Design review of a nanobody against the scorpion toxin RjAa14F

The target was the putative beta-neurotoxin RjAa14F from Rhopalurus junceus: KEGYPTNSEGCKITCLFNDPYCKGKCINLSTQADKKWKGVEGYCNRRDIACYCKNLPENAEVWDPNNNKCVG

The starting binder was a nanobody of 118 residues: QVQLVESGGGLVQAGGSLRLSCVVSGSTVSGSAIGWYRQAPGKQRELVAAILSSGRTGYVDSVKGRFTISKDNAKKTVYLQMNSLKPEDTADYFCNLRSITNENLDVWGQGTQVTVSS

Predicted complex (target, then binder):
Amino acid sequence: KEGYPTNSEGCKITCLFNDPYCKGKCINLSTQADKKWKGVEGYCNRRDIACYCKNLPENAEVWDPNNNKCVG
Amino acid sequence: QVQLVESGGGLVQAGGSLRLSCVVSGSTVSGSAIGWYRQAPGKQRELVAAILSSGRTGYVDSVKGRFTISKDNAKKTVYLQMNSLKPEDTADYFCNLRSITNENLDVWGQGTQVTVSS
Repeated sequence: KEGYPTNSEGCKITCLFNDPYCKGKCINLSTQADKKWKGVEGYCNRRDIACYCKNLPENAEVWDPNNNKCVG
Repeated sequence: QVQLVESGGGLVQAGGSLRLSCVVSGSTVSGSAIGWYRQAPGKQRELVAAILSSGRTGYVDSVKGRFTISKDNAKKTVYLQMNSLKPEDTADYFCNLRSITNENLDVWGQGTQVTVSS
């Protein structure tokens, strides 16, 4: 599974060229979904200025464009 | 409605300086990010510098130490100060406003051309 990790308000996580920062966020999301899951990847999508995760557990909750819970 | 208008581009000799302005009109929301992107002919648009609502800034490595992004909230303007310009900085420069709290807020300006001659 892949997608945008969200903060506690349901919003995408902004980033500034910082791939390790985003990988840390993706590891946290992966661990919350499955403590034994390995191989998660994360990077800062420079077009979107937002963290993006790959190889997540299928039950990981990622940002949903059809049910946007971001509190603005 | 949000609109962005860039200005400040032009022709400059290598080693020179330019300051780009991006004037934001309309309502802005918290959680926004403003970025400067550039696009040379035949290349993909790339992020050059960004400033978050928190005030944090970031730069692509090729411009670190030469470019500075800043904002003036009273004037609703974001600046890109470009020093020590090189021919490889030649591109069309666009500002972008993106709000992570509002998915429909992803606004681009019309662009301003920067040409650096050697």

The site lay mostly on the toxin's loops. The binder's framework Tyr37 hydrogen-bonded to the backbone of toxin Arg46 and Arg47, while its Leu47, Leu52 and Val60 covered a patch formed by toxin Leu16, Phe17 and Arg46. The binder's CDR3 loop reached toxin Lys12, Thr14, Asp48, Trp63 and Cys70. Numbering runs sequentially along each chain, not by an antibody scheme. All structures and binding effects here were inferred by computation, not observed.

The first candidate put arginine in place of the binder's Gly58, a CDR2 residue that grazed toxin Leu16 and Phe17. The substitution was predicted to weaken binding. No reliable pose emerged, perhaps because there was no room for a side chain.

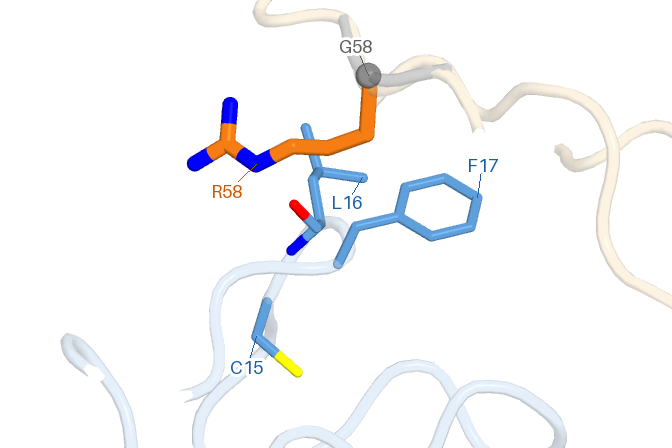
Arginine (orange) in place of Gly58 (gray), overlaid on the earlier pose beside toxin Leu16 and Phe17 (blue). The close-ups each come from a single predicted structure, whose polar contacts are dashed; the text counts only contacts that most of the models share.

Lysine in place of Arg56, a CDR2 residue that brushed toxin Leu16, made predicted binding about the same. Lysine touched Leu16 just as lightly, suggesting that either positive side chain served at this edge. The starting design remained the current lead.

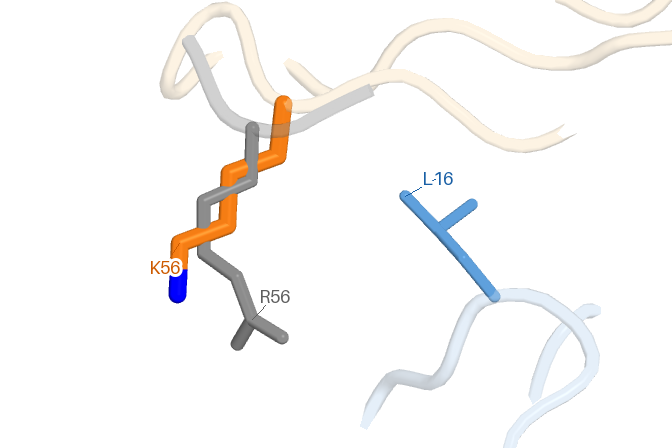
Lysine in place of Arg56, with toxin Leu16.

Methionine was tried in place of Arg98 in CDR3, which packed against toxin Asp48 and formed a salt bridge with it, while lying near the like-charged toxin Arg47. This produced weaker modelled binding. The complex could not be placed with confidence, plausibly because methionine offered Asp48 no positive charge.

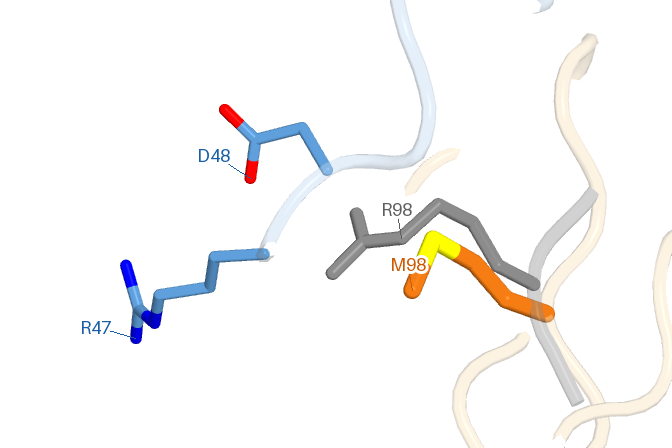
Methionine in place of Arg98, with toxin Arg47 and Asp48.

With valine in place of Gly58, at the fringe of toxin Leu16 and Phe17, predicted affinity was lower than the current lead's. The pose was uncertain, and a neutral residue faring like arginine suggested that charge was not the main obstacle.

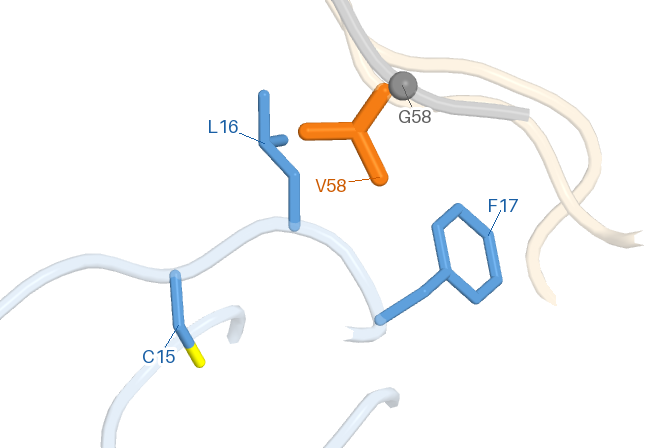
Valine in place of Gly58, overlaid on the earlier pose near toxin Leu16 and Phe17.

Glutamate went in place of Thr101, a CDR3 residue resting on toxin Cys70. The predicted effect was to weaken binding. No dependable arrangement was found; a longer, charged side chain may have been a poor match for the largely nonpolar cysteine.

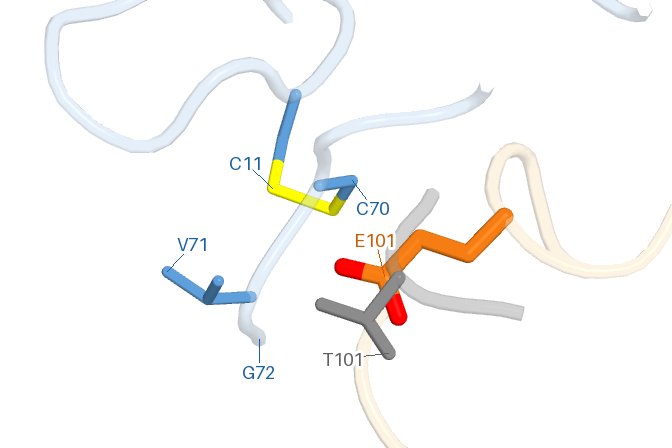
Glutamate in place of Thr101, with toxin Cys11, Cys70, Val71 and Gly72.

Serine in place of Asp106, a CDR3 residue only just touching toxin Arg47, left computed binding much as it was. Serine made no consistent contact. The binder's Ile100 lost its packing on toxin Lys12, but its Arg98 no longer sat close to Arg47, so the changes may have offset each other. The substitution was not kept.

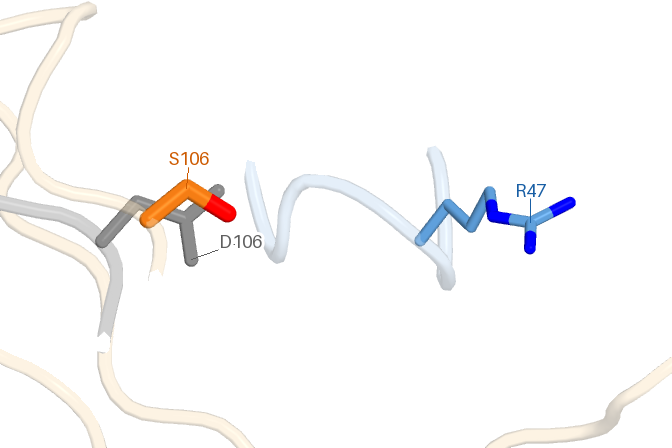
Serine in place of Asp106, with toxin Arg47.

Phenylalanine in place of Ala50, which sat in CDR2 in light contact with toxin Leu16 and Ile49, produced weaker predicted binding. The model settled on no clear pose. The ring suited those neighbours chemically but was probably too large for the gap.

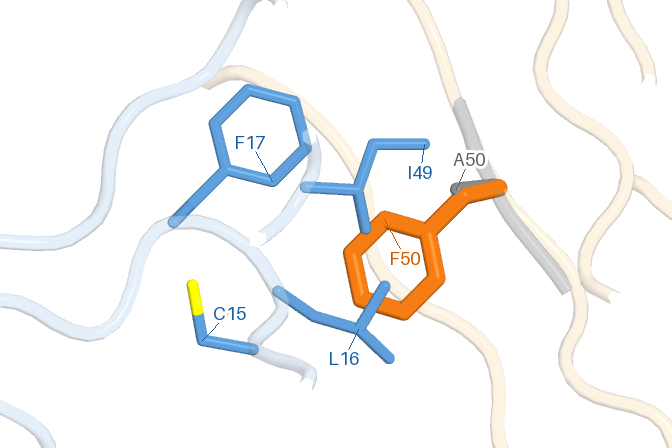
Phenylalanine in place of Ala50, overlaid on the earlier pose near toxin Leu16, Phe17 and Ile49.

For phenylalanine in place of Gly58, which skirted toxin Leu16 and Phe17, expected affinity was lower than the current lead's. Again the pose was unresolved, so any benefit of an aromatic ring near Phe17 was apparently outweighed by its bulk.

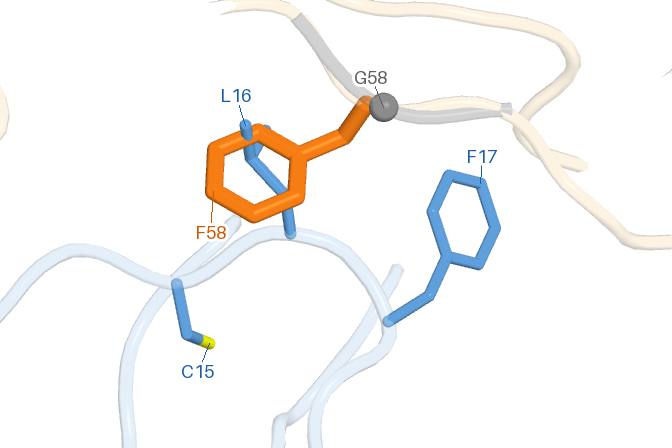
Phenylalanine in place of Gly58, overlaid on the earlier pose beside toxin Leu16 and Phe17.

The next candidate had methionine in place of Leu52, the CDR2 residue packed against toxin Leu16. This was predicted to weaken binding. No trustworthy pose resulted. Both side chains are hydrophobic, so leucine's branched shape may have mattered.

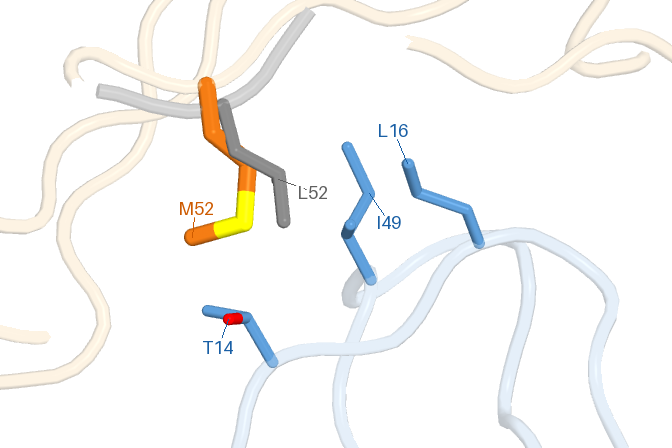
Methionine in place of Leu52, overlaid on the earlier pose near toxin Thr14, Leu16 and Ile49.

Isoleucine in place of Tyr59, a CDR2 residue that glanced off toxin Phe17, made modelled binding weaker. The binder's position became uncertain, which so slight a contact did not explain.

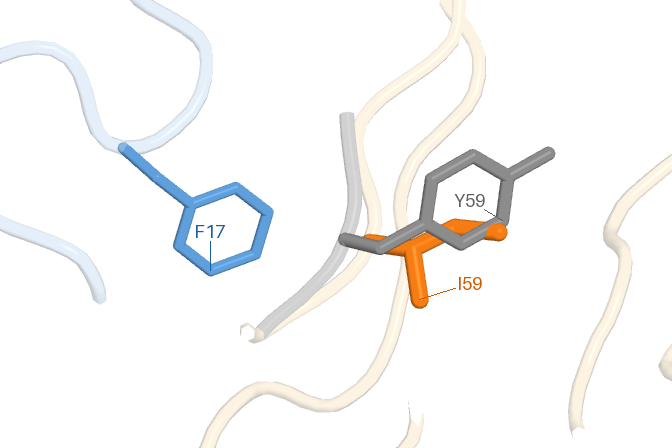
Isoleucine in place of Tyr59, with toxin Phe17.

Lysine was put in place of Arg98, the salt-bridge partner of toxin Asp48 and neighbour of toxin Arg47. It produced far tighter predicted binding, and this candidate became the current lead. The salt bridge was gone, but lysine hydrogen-bonded to the backbone of Arg47 and packed on both Arg47 and Asp48, despite the like charge nearby. Its compact amino group probably reached the backbone more easily than arginine's broad tip.

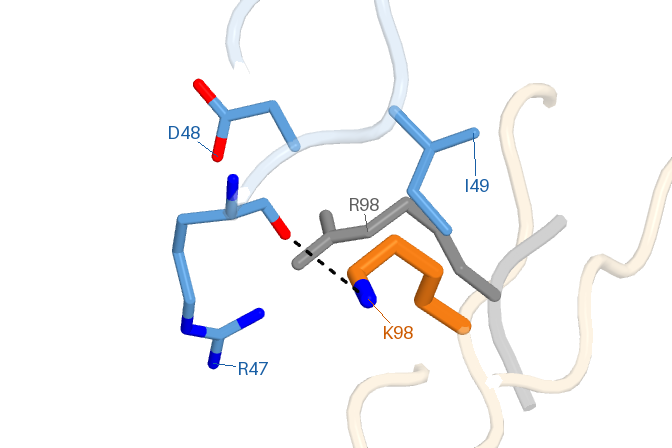
Lysine in place of Arg98, with toxin Arg47, Asp48 and Ile49.

With proline in place of Glu103, a CDR3 residue lying against toxin Trp63, predicted affinity was higher, and the substitution joined Lys98 in the current lead. Proline packed on the same tryptophan, so the contacts alone did not explain the gain. Proline often stacks well on aromatic rings, and it may also have stiffened the loop.

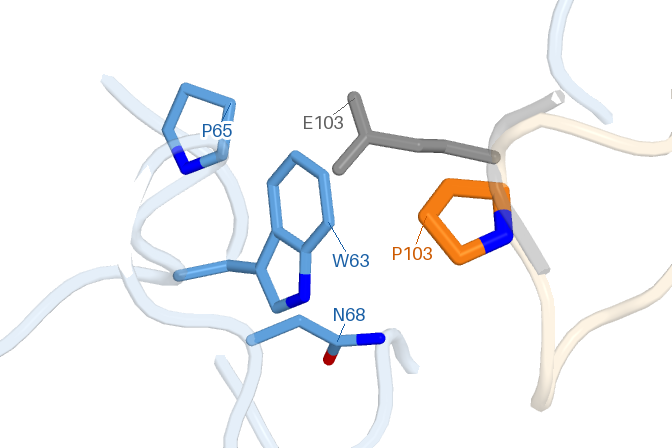
Proline in place of Glu103, with toxin Trp63, Pro65 and Asn68.

Glutamine in place of Leu52, which leaned on toxin Leu16, was predicted to weaken binding greatly. No convincing pose remained. A polar amide probably suited this hydrophobic contact poorly, and like methionine it lacked leucine's shape.

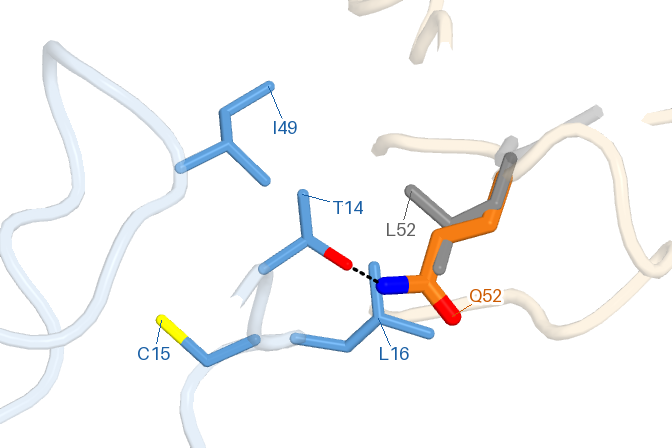
Glutamine in place of Leu52, with toxin Thr14, Leu16 and Ile49.

Tyrosine in place of Lys98, which hydrogen-bonded to the backbone of toxin Arg47 and packed on toxin Asp48, made computed binding much weaker. The complex lost its defined arrangement. Taken with methionine, this suggested that the position needed a positive charge on a slender chain.

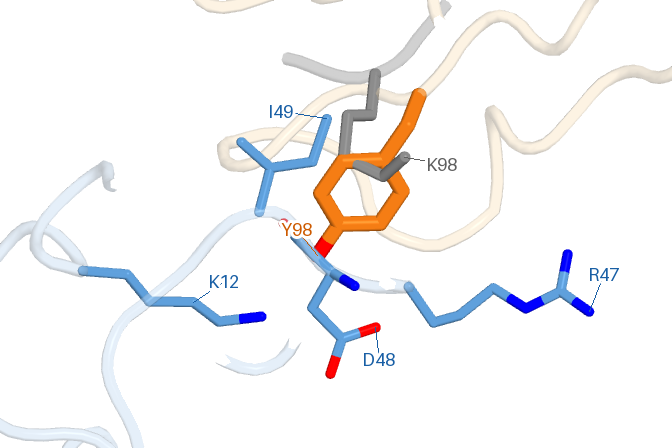
Tyrosine in place of Lys98, with toxin Lys12, Arg47, Asp48 and Ile49.

Alanine in place of Gly58, in marginal contact with toxin Leu16 and Phe17, produced far weaker predicted binding. There was no secure pose even with only a methyl group added. Every replacement tried here fitted the idea that space was very tight or that the backbone needed glycine's freedom.

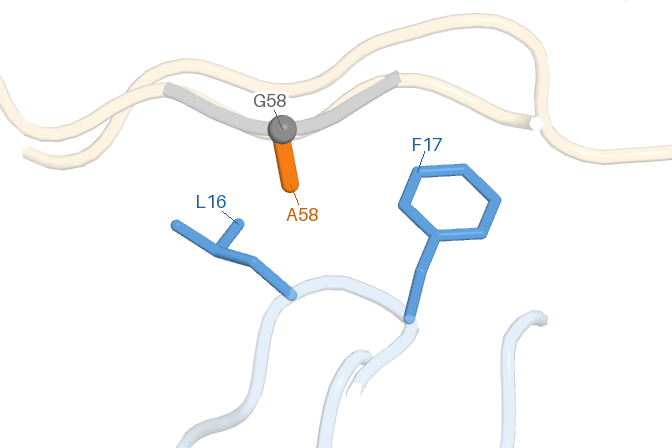
Alanine in place of Gly58, overlaid on the earlier pose beside toxin Leu16 and Phe17.

Serine was tried again in place of Asp106, which in the current lead formed a salt bridge with toxin Arg47. Predicted affinity was far lower. Serine held no lasting contact, the binder's Trp108 came off Arg47, its Lys98 was no longer near that arginine, and its Thr101 lost a backbone hydrogen bond to toxin Asn68. A substitution that had been neutral earlier was now costly, probably because the aspartate had come to anchor the loop.

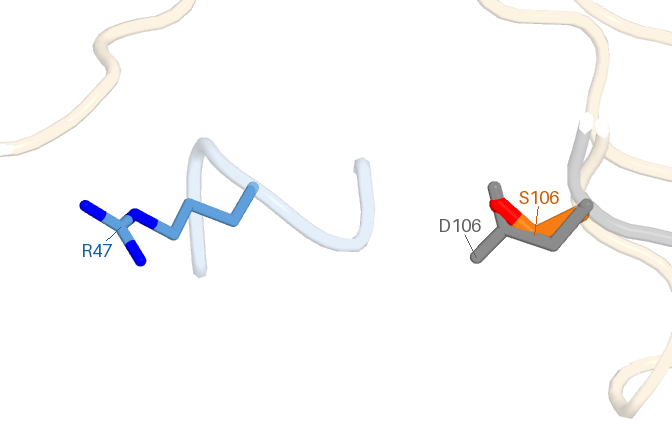
Serine in place of Asp106, with toxin Arg47.

Arginine in place of Tyr59, which lightly touched toxin Phe17, was predicted to weaken binding sharply. Arginine kept the same faint contact, leaving the loss unexplained. Given the isoleucine result, tyrosine may have supported the binder's own structure.

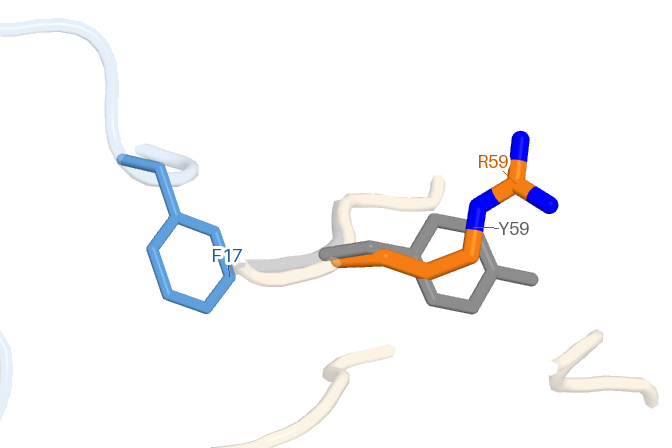
Arginine in place of Tyr59, with toxin Phe17.

Tyrosine in place of Ile100, a CDR3 residue packed on toxin Thr14, made predicted binding far stronger, and this candidate became the current lead. Tyrosine packed on toxin Lys12 and Thr14, hydrogen-bonded to the backbone of toxin Asp48 and Ile49, and made a backbone hydrogen bond to toxin Asn68. The binder's Leu52 also gained packing on Thr14. The ring likely filled more space while carrying its hydroxyl to backbone groups that isoleucine could not bond with.

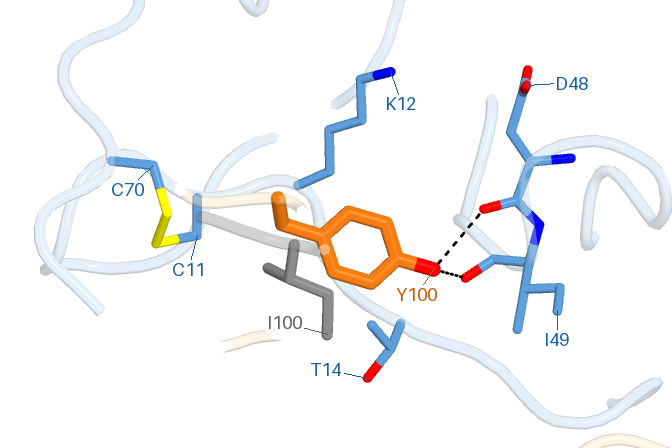
Tyrosine in place of Ile100, with toxin Lys12, Thr14, Asp48 and Ile49.

The best design overall carried Lys98, Tyr100 and Pro103. It had a confidently modelled interface and was predicted to bind far more strongly than the starting nanobody: QVQLVESGGGLVQAGGSLRLSCVVSGSTVSGSAIGWYRQAPGKQRELVAAILSSGRTGYVDSVKGRFTISKDNAKKTVYLQMNSLKPEDTADYFCNLKSYTNPNLDVWGQGTQVTVSS

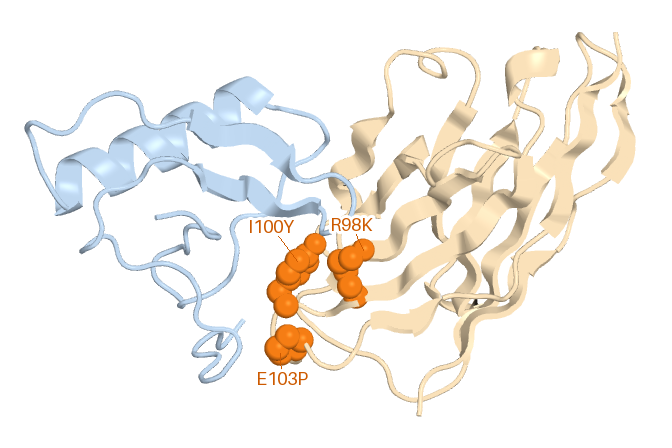
The final complex, with the toxin in pale blue, the binder in pale orange and the substituted side chains as orange spheres.

The predictions favored a binder that engaged the toxin's backbone from Arg46 to Ile49, using framework Tyr37, a slender positive lysine at 98, and a hydroxyl-bearing ring at 100 that also covered toxin Lys12 and Thr14. In that setting they favored a negative charge at binder position 106, paired with toxin Arg47, on which the binder's Trp108 also packed. Threonine at 101 suited toxin Cys70, and proline at 103 suited toxin Trp63. The hydrophobic patch around toxin Leu16 and Phe17 was met by the binder's Leu47, Leu52 and Val60, although only Leu52 was varied.

The predictions argued against any side chain at binder position 58, bulk at 50, uncharged residues at 98, glutamate at 101, and replacing Leu52 or Tyr59. A faint contact was no sign that a position was free to change: of those tested in CDR2, only Arg56 tolerated its replacement, and that was a conservative one.